# A nanobody against a helical site on an RNA polymerase domain

A lone tyrosine supplies the only aromatic ring at this site, a largely helical surface where nonpolar side chains lie beside polar and charged ones. The target is an RNA polymerase alpha subunit C-terminal domain-containing protein from Flammeovirga, and the sequence used may be just one domain of it. All structures here were predicted, and every verdict on binding was computed from their interfaces rather than measured.

Target sequence: MLEYSKIILKKVSFDRHLFLKELRKSLGILSINEVLSLRSWGKITFPKFAFMIQNECNKQISTYALVG

Starting nanobody: QVQLQESGGGLVQAGGSLRLSCAASGSTDGIILSGWYRQAPGKEREFVATIFDGDDTFYADSVKGRFTISRDNAKNTVYLQMNSLKPEDTAVYYCAVLILGRSGSRGFPTYWGQGTQVTVSS

Backbone model:
């Protein structure tokens, strides 16, 4: 799942809106460990989207506590 | 096992400030997130603010610009500075930590404090 998400994000990295859309889809299916990995990898791989990646991943992780 | 102790709640007038503290003790290795959540009467518990192991922060839209989360690693303590308080901020505030679990799937143990009441009068 994570490696597939990385492939998709690379393919759509030319467009900010598509990137955000695919990022949110990935976060909906990844485990919390995979989200942590995606956050680290994505910030390094796509520095122009680093703030967006951090924000979306941190939102997913922060809401995880509510559902357990 | 992690134990969390909240303090700093109370009654305050609208526009006022409070500072909440959450002291963590026990096995605190592996904390990836510490945060504050709140529950108003008749409502579901909601996210307020979180701080990550890398000191990144994240805030709910309703508190952004008014609340600040911070951490003192030497004391294993997380703080919530609440400024410009409004009556709608009235709730029980809970401290929580998310700890890196053992291997496997999506399970990360979440530990909760007992909560501290914050009441904002108009």
């Amino acid at each position: 799942m994570l490696e597939y998400s990385k492939i998709i994000l690379k393919k759509v990295s030319f467009d900010r809106h598509l990137f955000l859309k695919e990022l949110r889809k990935s976060l909906g299916i990844l485990s919390i460990n995979e989200v942590l990995s995606l956050r680290s990898w994505g910030k390094i791989t796509f520095p122009k989207f680093a703030f967006m990646i951090q924000n979306e991943c941190n939102k997913q992780i922060s809401t995880y506590a509510l559902v357990g | 096992q992690v134990q969390l102790q909240e303090s700093g709640g109370g009654l305050v007038q609208a526009g006022g400030s409070l500072r909440l503290s959450c002291a963590a003790s026990g096995s605190t290795d592996g904390i990836i997130l510490s945060g504050w959540y709140r529950q108003a009467p008749g409502k579901e518990r909601e996210f307020v603010a979180t701080i990550f192991d890398g000191d990144d922060t994240f805030y709910a839209d309703s508190v952004k610009g008014r609340f600040t989360i911070s951490r003192d690693n030497a004391k294993n303590t997380v703080y919530l500075q609440m400024n410009s308080l409004k009556p709608e901020d009235t709730a029980v505030y809970y401290c929580a930590v998310l700890i890196l679990g053992r291997s496997g799937s999506r399970g990360f143990p979440t530990y909760w404090g007992q909560g501290t009441q914050v009441t904002v009068s108009s």

Numbering is sequential along each chain, without an antibody scheme. Residues belong to the binder unless labelled as the target's. Each round was compared with the parent sequence, the best design up to then, which was replaced only when a variant ranked higher.

In the starting model, Tyr37 and Thr50 hydrogen-bonded to target Ser62, while framework side chains covered target Ala65 and Leu66. Of the three binding loops, CDR1 touched target Leu36, Ile61 and Ser62, CDR2 reached the polar stretch around target Asn58, and CDR3 met target Ile32 and Tyr64.

## The nonpolar patch and its polar rim

Round 1 combined Ile32 to Val, Leu33 to Arg and Phe52 to Arg, and was predicted to bind far more weakly. No reliable pose emerged. Leu33 and Phe52 had both rested on target Ile61, so the arginines probably brought charge onto a surface better suited to hydrocarbon.

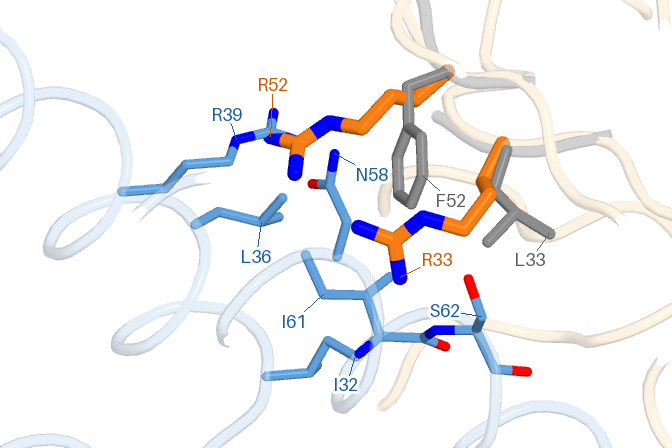
Leu33 to Arg and Phe52 to Arg are overlaid near target Asn58, Ile61 and Ser62, with old side chains gray, new ones orange and target residues blue. Each close-up shows one of several predicted models, with close polar atoms joined by dashes; some don't hold up in repeat predictions, and the text doesn't count them.

In round 2, Ile32 to Leu, Phe58 to Ala and Phe108 to Tyr ranked higher and entered the parent sequence. Leu32 still met target Leu36, while Tyr108 kept target Ile32 but left target Asn33 and Leu36. Ala58 gave up target Asn55 and stayed against target Asn58 and Lys59. Asp56 exchanged its salt bridge with target Lys43 for a hydrogen bond to target Asn58, and Asp61 paired with target Lys59. Removing the ring at 58 may have let these polar groups settle, though no replacement was tested alone.

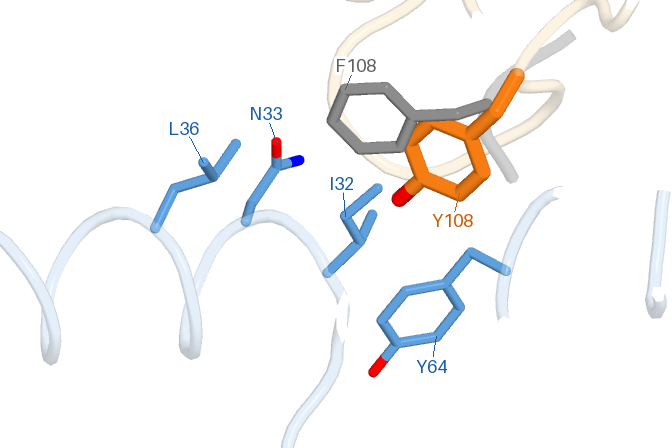
Phe108 to Tyr is shown with target Ile32, Asn33, Leu36 and Tyr64.

Round 3 brought Asp56 to Lys, Leu98 to Ala, Leu100 to Ile and Ser105 to Asp, and ranked far lower. The complex could not be modelled with confidence. Lysine put positive charge near target Arg39 and Lys43, a plausible source of repulsion, while isoleucine reshaped the side chain that had lain against target Leu36.

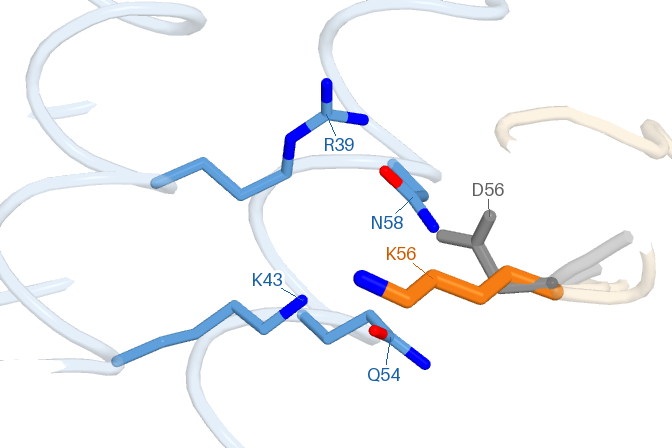
An overlay shows Asp56 to Lys with target Arg39, Lys43, Gln54 and Asn58.

The replacements of round 4, Asp56 to Asn, Tyr108 to His and Thr110 to Pro, were together predicted to be harmful. Asn56 preserved the contact with target Gln54 and the hydrogen bond to target Asn58, and Pro110 touched target Gly68 as well as Ala65. The smaller, more polar His108 lost target Ile32, which Leu100 now reached. That lost aromatic contact may have mattered, as may the missing charge at 56.

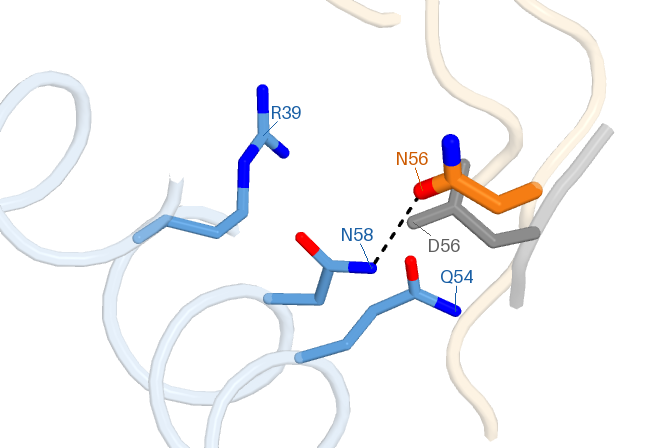
Asp56 to Asn is shown with target Arg39, Gln54 and Asn58.

Round 5 introduced Leu33 to Phe, Ser34 to Thr, Asp55 to Gly and Arg102 to Asp, and was predicted to bind more tightly. Leu33 had been touching only target Ile61, whereas the broader Phe33 also covered target Ser62 and Ala65. The other positions had no lasting target contact before or after, so the ring is the likeliest explanation, although indirect effects remain possible. All four were carried forward. In this parent, Asp56 also formed a salt bridge with target Arg39, and Tyr108 hydrogen-bonded to target Asn33.

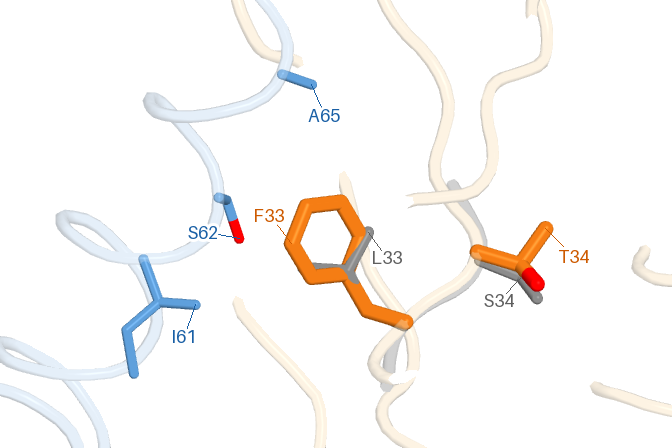
Leu33 to Phe and Ser34 to Thr are shown with target Ile61, Ser62 and Ala65.

## CDR2 and CDR3 on either side of target Ser62

With Asp53 to Ser, Ile99 to Arg and Arg106 to Gly, round 6 ranked far lower. Its placement on the target was uncertain. None of the original residues had held a steady target contact, so the contacts do not explain the result.

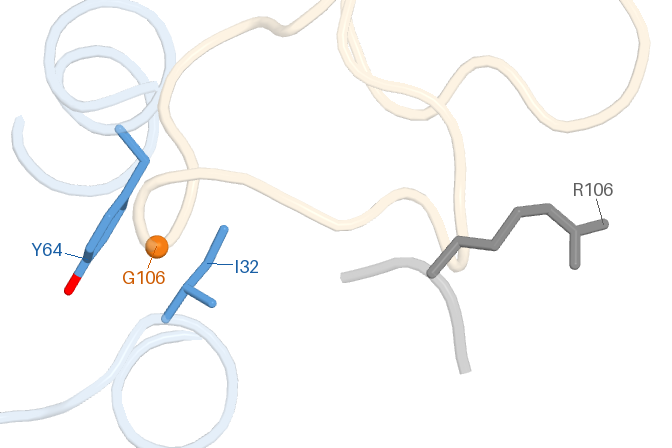
An overlay shows Arg106 to Gly with target Ile32 and Tyr64.

Phe52 to Met, Asp56 to Trp and Ala58 to Ser, in round 7, were predicted to weaken binding greatly. No trustworthy pose remained. Methionine lacked the flat ring that had lain on target Asn58 and Ile61, and tryptophan could not reproduce the salt bridge to target Arg39. Either loss could have unsettled CDR2.

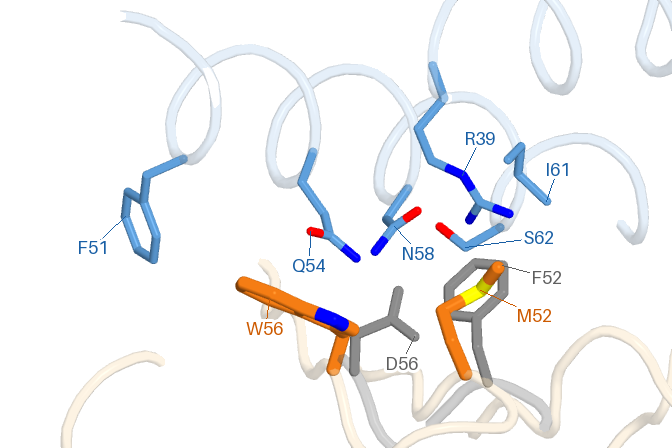
Asp56 to Trp and Phe52 to Met are shown with target Arg39, Gln54, Asn58 and Ile61.

Round 8 tried Thr50 to Val, Ala58 to Met and Leu98 to Tyr, and ranked far below the parent sequence. The prediction did not settle on a complex. Valine is about the size of threonine but lacks the hydroxyl that bonded to target Ser62. The other replacements added bulk beside target Asn58, Lys59 and Tyr64, possibly crowding them.

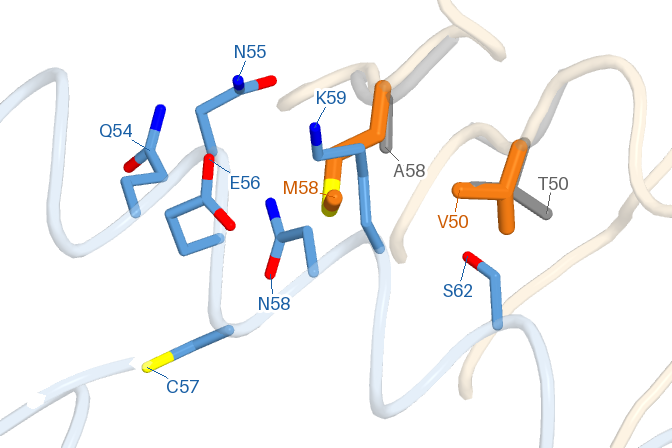
An overlay shows Ala58 to Met and Thr50 to Val with target Asn58, Lys59 and Ser62.

In round 9, Phe52 to His, Asp56 to Asn, Tyr108 to Leu and Thr110 to Asp were predicted to be very harmful as a set. Without a dependable pose, only the old contacts offered clues. Asn56 removed the charge facing target Arg39, and Leu108 removed the hydroxyl available to target Asn33. His52 and Asp110 raised the polarity beside target Ile61 and Ala65, which probably suited neither.

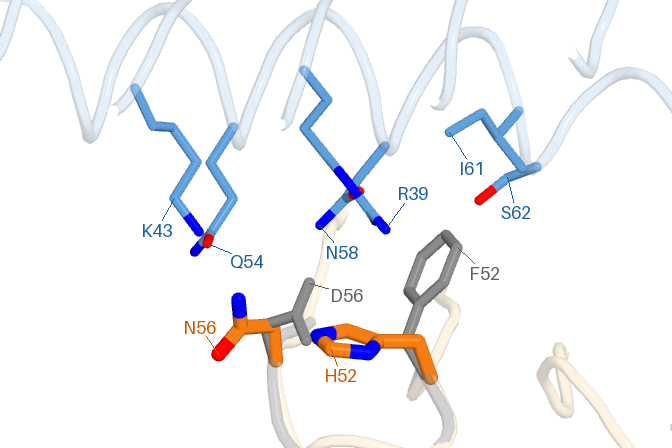
An overlay shows Phe52 to His and Asp56 to Asn with target Arg39, Asn58 and Ile61.

Round 10 paired Ser103 to Leu with Arg106 to Gly and ranked far lower. The binder could not be placed reliably, although neither position had touched the target consistently. As in round 6, the flexible glycine may have loosened CDR3, an inference the contacts could not confirm.

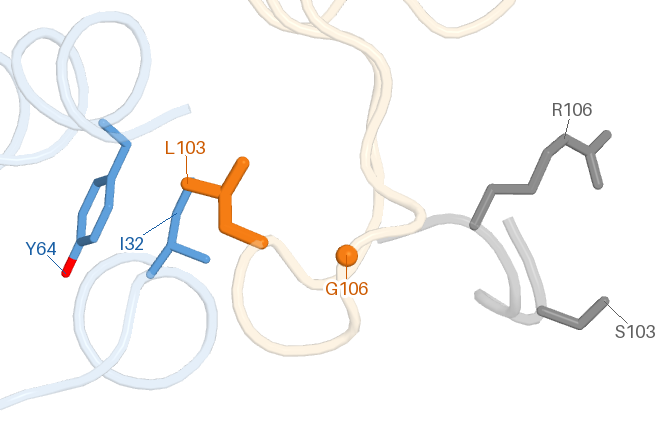
An overlay shows Ser103 to Leu and Arg106 to Gly with target Ile32 and Tyr64.

## The surface from target Asn58 to Ala65

Predicted binding was far weaker in round 11, which made Phe33 to Asn and Leu98 to Val. No convincing complex formed in the model. A small polar amide was unlikely to cover target Ile61, Ser62 and Ala65 as the ring had, and the shorter valine may have fallen short of target Tyr64.

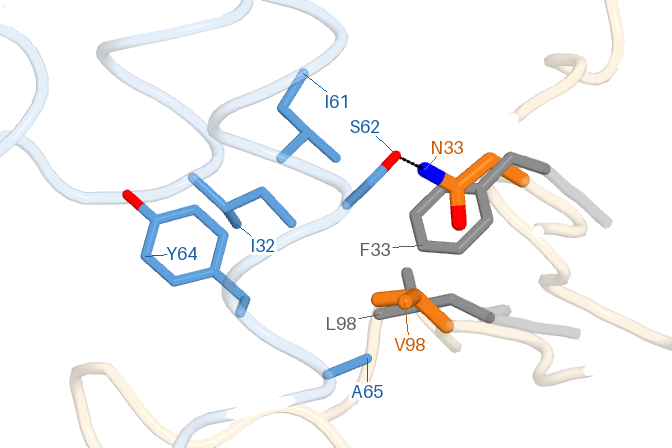
Phe33 to Asn and Leu98 to Val are shown with target Ile61, Ser62, Tyr64 and Ala65.

Round 12, with Thr50 to Val, Tyr59 to Ile and Tyr108 to Phe, ranked far lower. Val50 still lay against target Ser62 but could not hydrogen-bond to it. Phe108 moved from target Ile32 and Asn33 to target Tyr64, while position 59 only grazed the target before and after. Asp56 also lost its bond to target Asn58. The result suggested that packing alone did not compensate for lost hydrogen bonds.

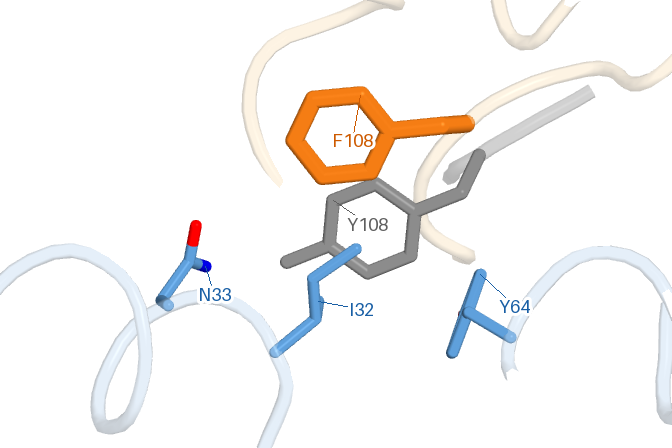
Tyr108 to Phe is shown with target Ile32, Asn33 and Tyr64.

Asp56 to Val, Ala58 to Gly and Tyr108 to Phe made up round 13, which was predicted to bind much more weakly. Its pose was unresolved. Valine offered nothing polar to target Arg39 or Asn58, glycine removed the methyl group beside target Lys59, and phenylalanine again lacked the hydroxyl. These losses probably added up.

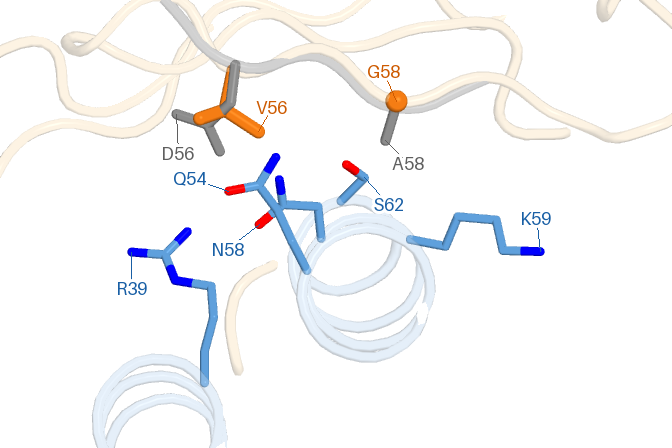
An overlay shows Asp56 to Val and Ala58 to Gly with target Arg39, Asn58 and Lys59.

## CDR3 and the neighbouring loops

Round 14 combined Leu98 to Tyr, Leu100 to Glu, Tyr108 to Trp and Thr110 to Asp, and ranked much lower. No arrangement was predicted confidently. Acidic groups replaced side chains that had met target Leu36 and Ala65, where burying a charge would be costly. The larger rings may also have crowded target Ile32 and Tyr64.

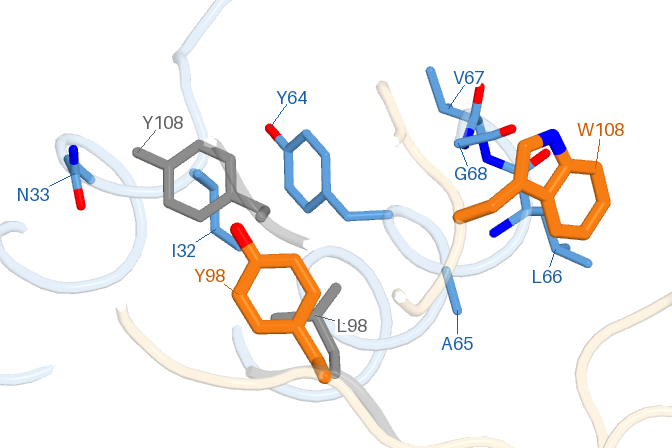
An overlay shows Tyr108 to Trp and Leu98 to Tyr with target Ile32, Asn33 and Tyr64.

Gly104 to Pro and Arg106 to Gly, the pair in round 15, were predicted to be strongly harmful. The pose was again unreliable, and no lost contact accounted for it. Every variant carrying Gly106 had now ranked far lower, hinting that Arg106 supported the loop, though it was never replaced alone.

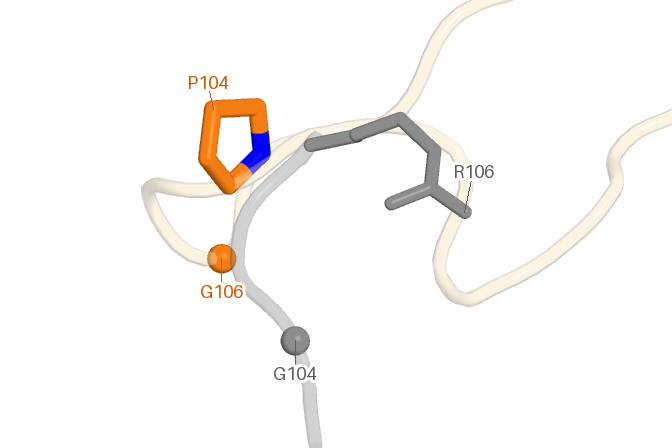
An overlay shows Arg106 to Gly and Gly104 to Pro, with no target residue near enough to draw.

Round 16 introduced Asp56 to Trp, Tyr108 to Trp and Thr110 to Phe, and ranked far lower. The binder shifted on the target. Trp56 left target Arg39 and Gln54, hydrogen-bonding to target Asn55 and lying along target Asn58 and Lys59. Phe110 spread from target Ala65 onto Ile32 and Tyr64, but Trp108 only brushed target Ile32. Thr50 lost target Ser62 entirely, and Phe33 lost target Ala65. The large rings seemed to gain contacts at the expense of the central ones.

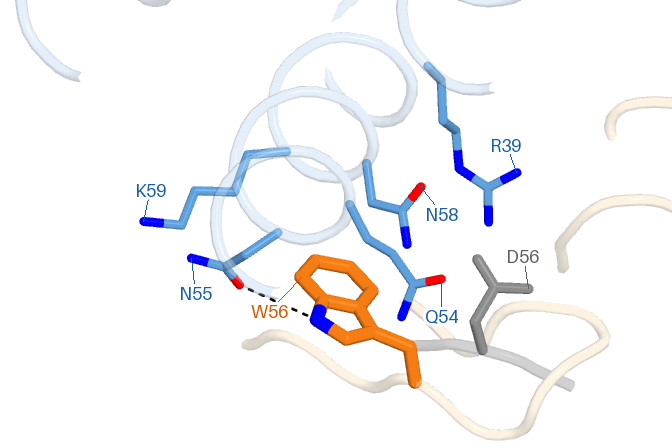
Asp56 to Trp is shown with target Arg39, Gln54, Asn55, Asn58 and Lys59.

In round 17, Gly104 to Pro and Pro109 to Ile were predicted to be helpful and joined the parent sequence. Neither position held a steady target contact before or after. Nearby Tyr108, however, traded its hydrogen bond to target Asn33 for one to the backbone of target Tyr64, and packed against that residue too. Relocating a proline, which restricts the backbone, plausibly reshaped CDR3. Pro104 was evidently tolerated here, adding to the suspicion on Gly106 in round 15.

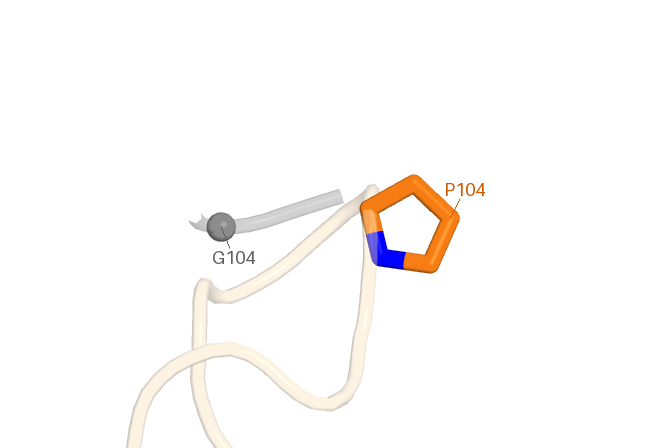
An overlay shows Gly104 to Pro, with no target residue near enough to draw.

Round 18 made Phe33 to Trp, Ala58 to Ile and Leu100 to Met, and was predicted to bind far more weakly. It yielded no credible pose. Tryptophan may have overfilled the space over target Ile61, Ser62 and Ala65. Branched isoleucine may have fitted poorly beside target Asn58 and Lys59, and methionine changed the shape facing target Leu36.

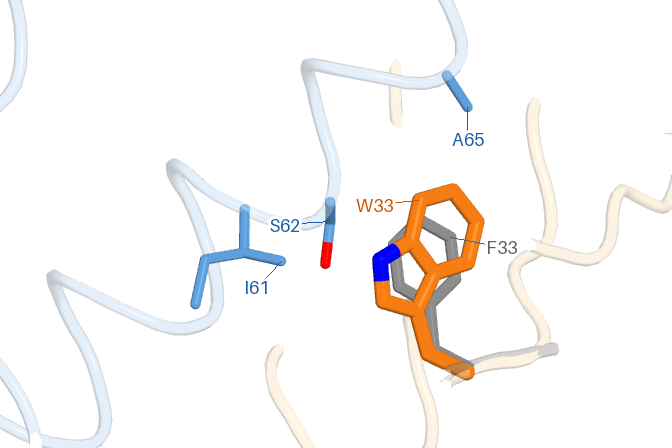
An overlay shows Phe33 to Trp with target Ile61, Ser62 and Ala65.

With Asp56 to Asn, Thr57 to Gly, Tyr59 to Gly and Leu98 to Gly, round 19 ranked far lower. Asn56 kept target Gln54 but lost its links to target Arg39 and Asn58, while positions 57 and 59 remained marginal contacts. Gly98 lost target Ile32 and Tyr64, and Tyr108 lost its bond to the target backbone. New contacts from Leu32 to target Ile61 and Tyr108 to target Ala65 apparently did not compensate.

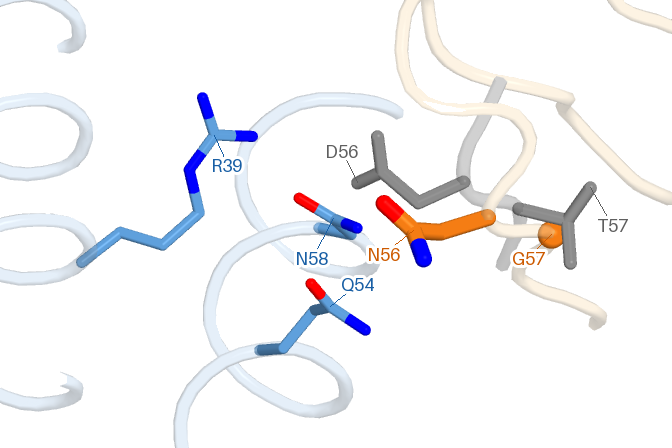
Asp56 to Asn and Thr57 to Gly are shown with target Arg39, Gln54 and Asn58.

## The whole interface

The best design came from round 17 and carried the replacements of rounds 2, 5 and 17. It ranked far higher than the start, with a confidently predicted interface.

Final nanobody: QVQLQESGGGLVQAGGSLRLSCAASGSTDGILFTGWYRQAPGKEREFVATIFDGGDTAYADSVKGRFTISRDNAKNTVYLQMNSLKPEDTAVYYCAVLILGDSPSRGYITYWGQGTQVTVSS

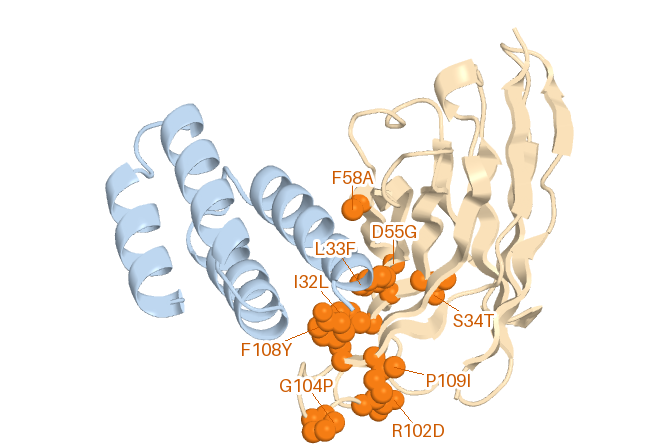
The final complex shows the target in pale blue, the binder in pale orange and side chains differing from the start as orange spheres.

Because replacements came in groups, preferences at single positions remain inferences. At the centre, the predictions favored phenylalanines at 33 and 52 against target Ile61, and the hydroxyl of Thr50 bonded to target Ser62. The unchanged framework residues Tyr37, Arg45, Phe47 and Trp112 together covered target Ser62, Ala65 and Leu66, with the modest, uncharged Thr110 also on target Ala65.

On the polar rim, they favored Asp56 facing target Arg39 and Asn58, a small alanine at 58, and Asp61 paired with target Lys59. On the nonpolar side, they favored leucines at 32 and 100 against target Leu36, and Leu98 and Tyr108 against target Ile32 and Tyr64, with the hydroxyl of Tyr108 reaching the target backbone. Pro104 with Ile109 and a retained Arg106 appeared to support that arrangement.

The predictions argued against charge on the nonpolar patch, removing the acid at 56 or the hydroxyls at 50 and 108, tryptophan at 33, 56 or 108, resizing Leu98, and glycine at 106.